A tyrosine on a helix of a Zn-dependent hydroxyacylglutathione hydrolase from Bacillaceae offered a binder both an aromatic ring to lean on and a hydroxyl for hydrogen bonding. That enzyme was the target for a 116-residue nanobody. All structures and binding effects described here came from computation, not experiment.

Target sequence: MVKTISAKEIAQKVINHEDLFILDARNTDDFDDWKIEGRNVKVHNAPYFDLLEGIDPIKDVLPKDQEIYVVCAKGGSSEFVAEQIEEAGYPDVYSIEGGMKAGVNI

Starting nanobody: EVKLVESGGGLVQPGGSLRLSCAASGSIRAFETIGWYRQTPGKQRDLVADITRRGITNYGDSVKGRFTISRDNTKNTVYLQMNSLKPEDTAVYYCYGKLFDGRPYWGQGTQVTVSS

A model of the two together, with the target as the first chain:
Amino acid sequence: MVKTISAKEIAQKVINHEDLFILDARNTDDFDDWKIEGRNVKVHNAPYFDLLEGIDPIKDVLPKDQEIYVVCAKGGSSEFVAEQIEEAGYPDVYSIEGGMKAGVNI
Amino acid sequence: EVKLVESGGGLVQPGGSLRLSCAASGSIRAFETIGWYRQTPGKQRDLVADITRRGITNYGDSVKGRFTISRDNTKNTVYLQMNSLKPEDTAVYYCYGKLFDGRPYWGQGTQVTVSS
């Protein structure tokens, strides 16, 4: 099972201006409509459907020396994406519990 | 594009057994639910068995106790062990996967014929 982090913890990190890298696995329309934002937050949108056969499309975007936080709408597809990233050799990957619908309102 | 490919169908006598396989071109953990439907001529596809990402299994009433669904995540393969086969089990068996947003993926189907 991939590691998870609560939406509350993420929100607190954003409020505290922590350096965050977020991979948003929602479709682009939902991402364009609204997204996690903050002073030191980097967010990349990579829809889950583009990653079904592996993470090669995003390897050049993923930081190697920073935690990676994956979010989706409800939490299921972000768990899948985080697992793929972890299996590709990234040690600090988390899925955000419950996705954007769990109230990650930042 | 993820593809689902069935194998293991064929002709078998009543009371016999078959094992179906469904190989996915990507990780089967991408699916919220993956499993098997079957269709007889002139009828809708009916649930045979499925398994959720967390391993929860569900079976159609007519196959409970006779069929067993399983998976191997390392081989990206889902299996259907069919025991005590009856002529009523004759159908085309389809592998089916549902993504977390509900998008369906279907295999091409494999024929199972139970006849003496």

Numbering runs sequentially along each chain, without an antibody scheme. The tyrosine was the target's Y48, which formed a hydrophobic surface with F49, L52 and F80, near the acidic E79, E83 and E87. The nanobody met the site with all three CDR loops. Each round was compared with the baseline, the best design up to that point.

Round 1 tried R53S in CDR2, and the variant was predicted to bind worse. The arginine had rested against the target's E79 and F80 and formed a salt bridge with E83. Serine has neither that reach nor that charge, and the variant could not be placed reliably. The baseline stood.

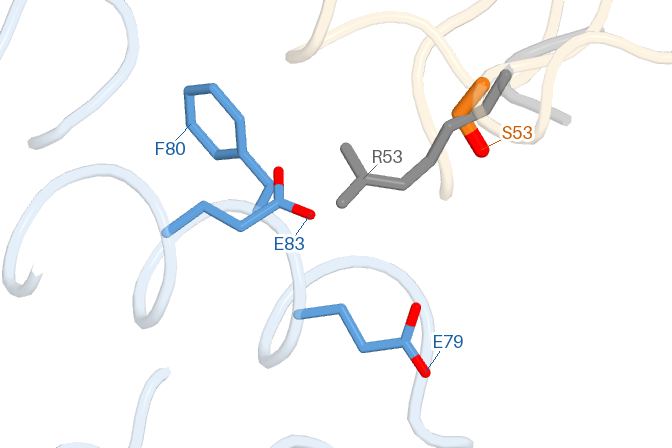
R53S beside target E79, F80 and E83, with the old side chain in gray, the new one in orange and target residues in blue. The close-ups each come from a single predicted structure, whose polar contacts are dashed; the description keeps to bonds found in a majority of the models.

In round 2, G26V in CDR1 seemed to favor the modelled complex relative to the baseline. Glycine had only grazed the target's L52 and E53, whereas valine packed against L52, plausibly burying more hydrophobic surface. The binder's E1 gained a backbone hydrogen bond to target E53, while its V2, S25 and D101 lost contacts. G26V was kept.

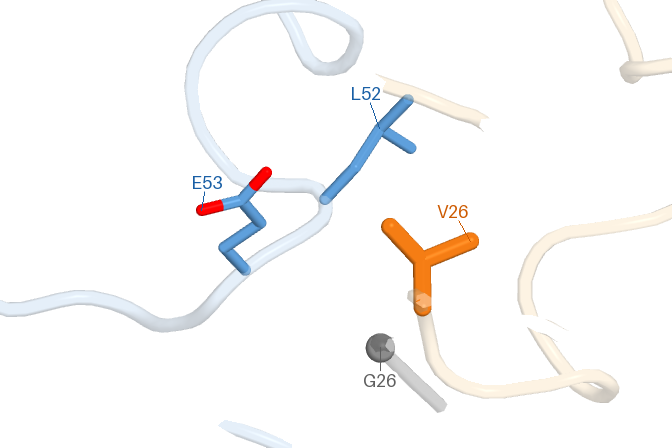
G26V with target L52 and E53.

The prediction for F100Y, in CDR3, was essentially unaltered binding in round 3. Both rings lay against the target's Y48, G76 and S77. A backbone hydrogen bond to Y48 disappeared and a salt bridge appeared between binder E32 and target K74, perhaps an even trade. Phenylalanine stayed.

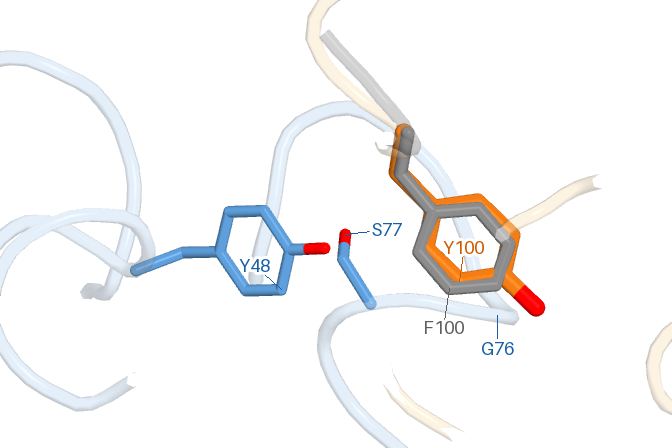
F100Y with target Y48, G76 and S77.

The R29Y/F100Y variant of round 4 was expected to bind worse. In CDR1, Y29 still touched the target's F80 but gave up the arginine's salt bridges to E83 and E87. Since F100Y alone had been neutral on this baseline, the lost charge pairing was the likely cause. The pair was dropped.

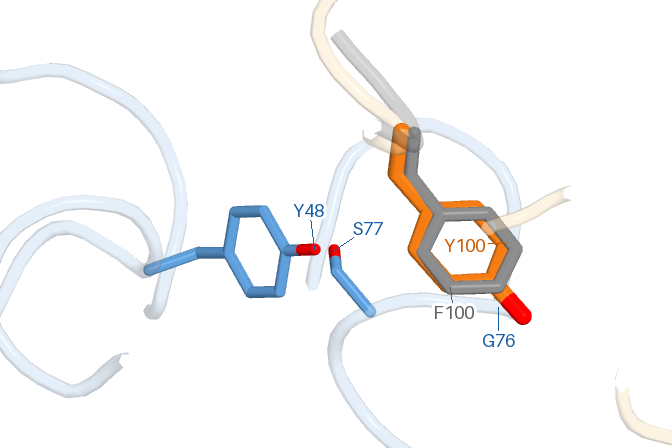
The F100Y substitution of round 4, with target Y48, G76 and S77.

Round 5 repeated R53S, now alongside V26, and it seemed to leave predicted complex formation unaffected. Serine made no lasting contact in place of the arginine's with target E79, F80 and E83. Those contacts therefore looked dispensable here, though they did not explain the difference from round 1. R53 remained.

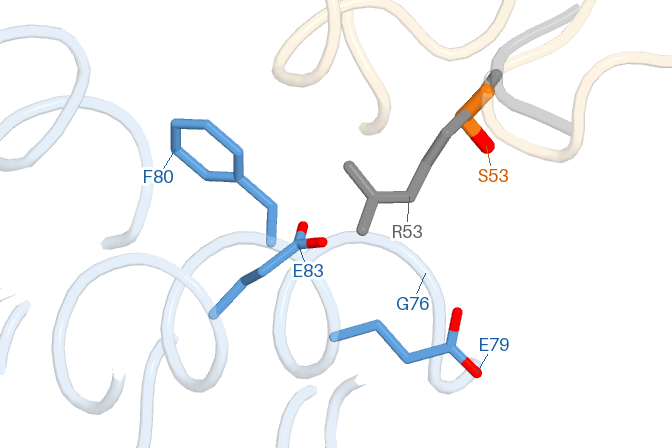
R53S with target G76, E79, F80 and E83.

For F100L/D101F in round 6, the model pointed to severely impaired binding. F100 had sat against the target's Y48, G76 and S77, with a backbone hydrogen bond to Y48, while D101 had only brushed Y48 and F49. No dependable pose emerged, so the lost ring, the added bulk next door or both could have been responsible. Neither substitution was kept.

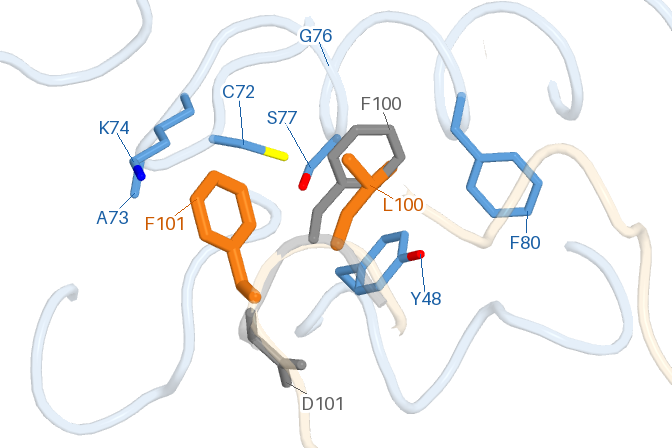
F100L/D101F with target residues including Y48, G76, S77 and F80.

Round 7's L99W variant was predicted to bind far worse. This CDR3 leucine had packed against the target's F49, and with tryptophan the nanobody found no convincing placement. The much larger side chain may not have fitted the available space, and leucine was retained.

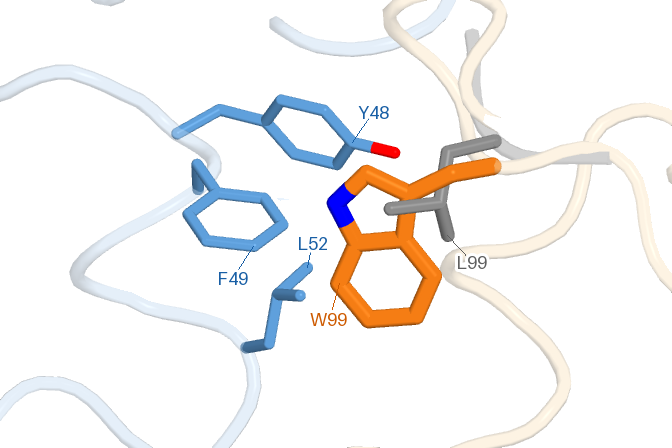
L99W laid onto the earlier design's pose, with target Y48, F49 and L52.

Relative to the baseline, R53Y in round 8 appeared to make little difference to computed binding. Tyrosine touched the target's G76 instead of E79, F80 and E83. As in round 5, the salt bridge from this position seemed optional, and the baseline did not change.

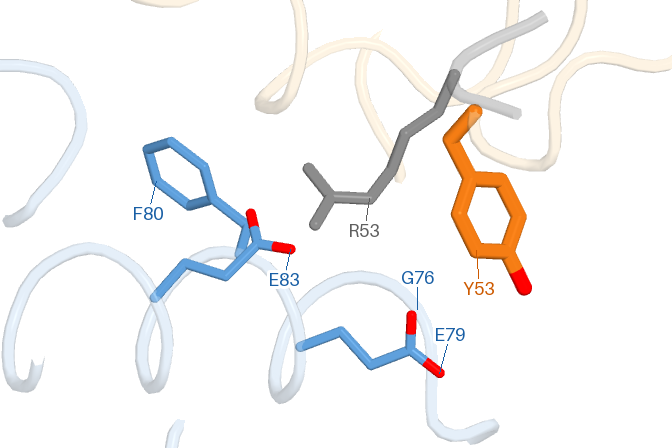
R53Y with target G76, E79, F80 and E83.

Round 9 tested R103K in CDR3, and the model returned about the same binding. Lysine kept the charge but not the arginine's contact with target F49. Elsewhere, binder F100 reached target F80, and binder A30 lost its backbone hydrogen bond to target Y48. With no net benefit, arginine stayed.

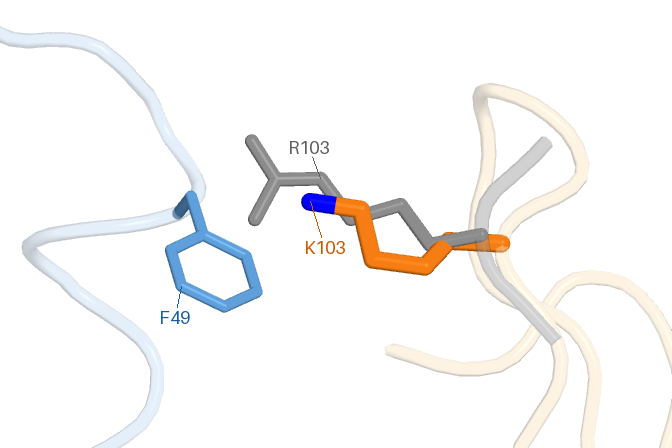
R103K with target F49.

The A30Y variant, in round 10, was expected to bind far worse. This CDR1 alanine had tucked against the target's F80 while its backbone hydrogen-bonded to Y48. Such a close approach probably left no room for a ring, and the variant had no trustworthy pose. It was discarded.

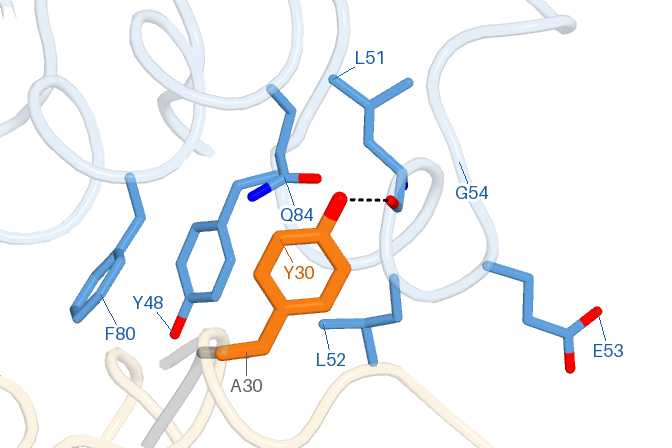
A30Y with target residues including Y48, L52, F80 and Q84.

In round 11, S27L in CDR1 seemed to favor complex formation in the model. Serine had contacted only the target's F80. Leucine reached L52, E53, F80 and Q84, and its backbone hydrogen-bonded to that of L52, suggesting that a larger nonpolar side chain bridged the target's loop and helix. Binder D101 regained contact with target F49, while binder E1 lost its bond to target E53. S27L joined G26V in the baseline.

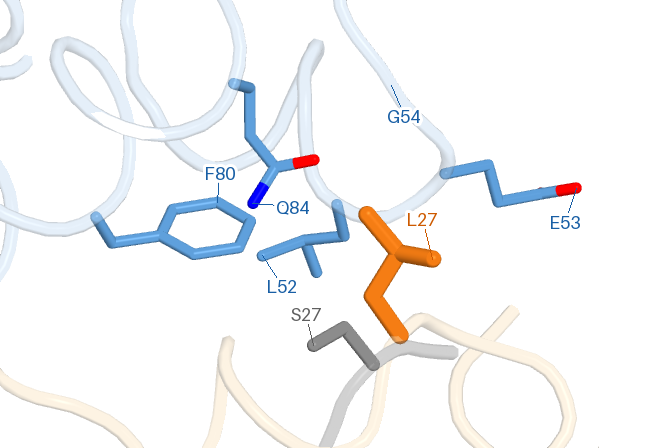
S27L with target L52, E53, G54, F80 and Q84.

The prediction for A30P/R53S in round 12 was greatly impaired binding. A30 had rested on target F80, and R53 had formed salt bridges with target E79 and E83, but the variant could not be positioned with confidence. Proline restricts the backbone and lacks an amide hydrogen, which made it a suspect. However, R53S had also hurt once, so neither could be blamed alone. Both were dropped.

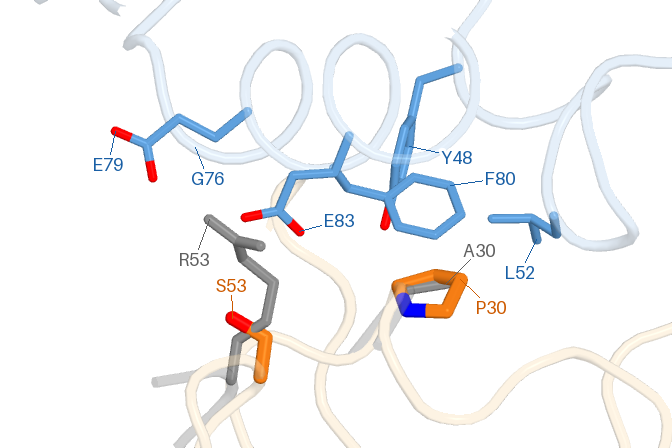
A30P/R53S with target Y48, L52, G76, E79, F80 and E83.

Round 13's R54K variant was predicted to bind about equally well. Either side chain at this CDR2 position formed a salt bridge with the target's E79, so positive charge may have been enough. Binder V26 picked up target E53, and binder D101 let go of target F49. The baseline kept R54.

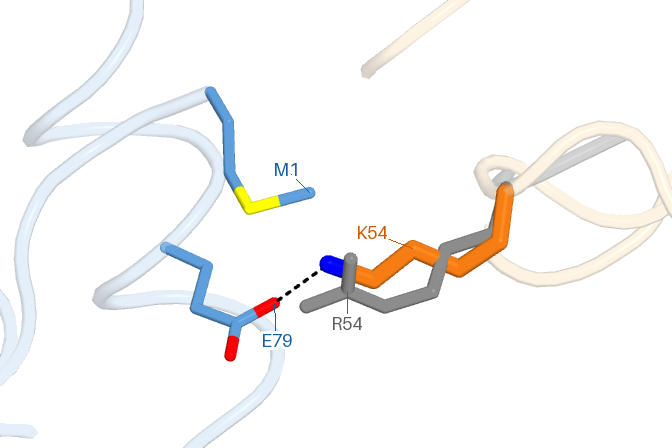
R54K with target M1 and E79.

Round 14 revisited F100Y, which seemed to favor the modelled complex relative to the baseline containing L27. Tyrosine held on to the target's Y48, G76 and S77, left F80 and gained a backbone hydrogen bond to Y48. In CDR1, R29 now packed against target E83, and A30 against target L52. The same substitution had been neutral in round 3, so S27L may have changed how the two loops settled together. F100Y was carried forward.

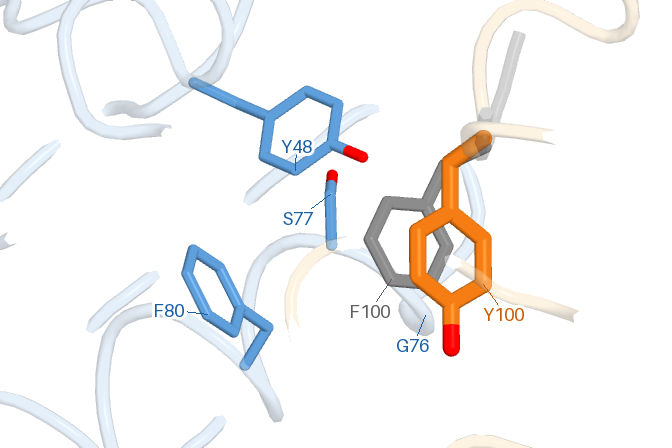
F100Y with target Y48, G76, S77 and F80.

For Y100V in round 15, the model indicated impaired binding. Valine still touched the target's Y48, G76 and S77 and added F80, while binder D101 gained a hydrogen bond and packing with Y48. However, binder positions 30 and 100 both lost their backbone hydrogen bonds to Y48, and A30 slipped off target L52. The ring may have supported that arrangement, and tyrosine stayed.

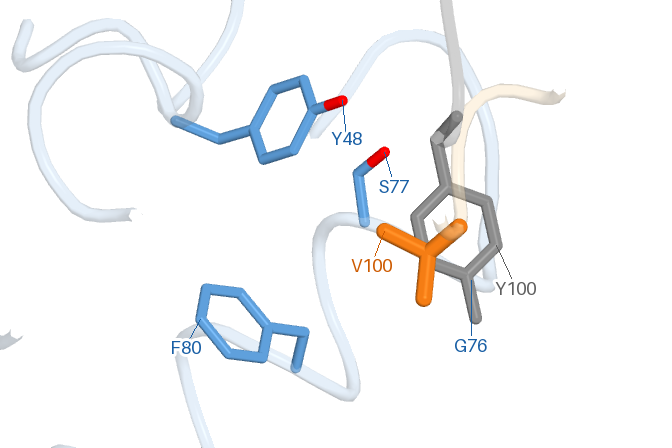
Y100V with target Y48, G76, S77 and F80.

The D101G/P104Q variant of round 16 was predicted to bind better. D101 had only skimmed the target's F49, and G101, P104 and Q104 had no persistent target contact, so direct contacts did not explain the gain. Binder L99 did gain packing against target L52, perhaps because CDR3 had more freedom to adjust. Both substitutions were kept, their separate contributions unknown.

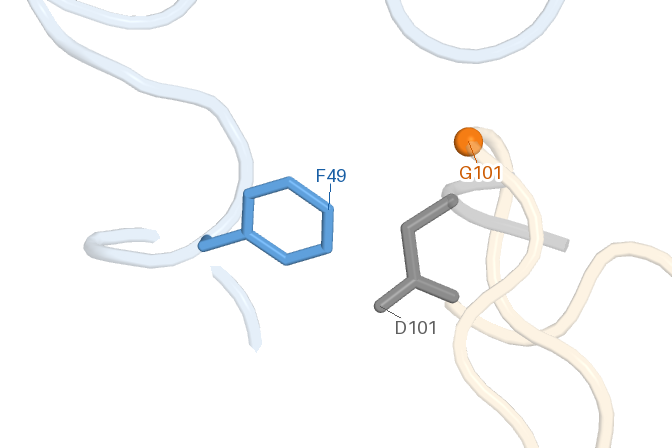
D101G with target F49.

The best design overall carried G26V/S27L/F100Y/D101G/P104Q. It was predicted to bind far better than the starting nanobody, with a confidently modelled interface.

Final nanobody: EVKLVESGGGLVQPGGSLRLSCAASVLIRAFETIGWYRQTPGKQRDLVADITRRGITNYGDSVKGRFTISRDNTKNTVYLQMNSLKPEDTAVYYCYGKLYGGRQYWGQGTQVTVSS

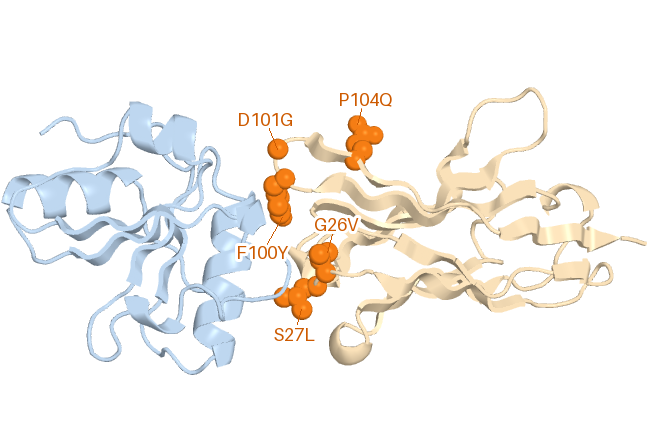
The final complex, with the target in pale blue, the binder in pale orange and side chains that differ from the start as orange spheres.

Against this target, the predictions favored a binder that covered the hydrophobic surface with CDR1 and CDR3. In CDR1, that meant aliphatic side chains: valine at 26 against the target's L52, and leucine at 27 reaching from L52 to F80. Position 30 did best as a small alanine, with its backbone bonded to target Y48. In CDR3, the preference was for leucine at 99 against the target's Y48, F49 and L52, and a ring at 100 beside Y48, G76 and S77, ideally tyrosine once L27 was present. The binder's G101 and Q104 helped as a pair, apparently indirectly.

Along the target's acidic helix, the predictions favored arginine at binder position 29, paired with E83 and E87. The other basic positions were more forgiving: lysine served about as well at 54 and 103, and 53 tolerated serine or tyrosine on one baseline, although arginine was the safer choice. The changes to avoid were bulky rings at 30 and 99, tyrosine at 29, valine at 100, and the combinations F100L/D101F and A30P/R53S.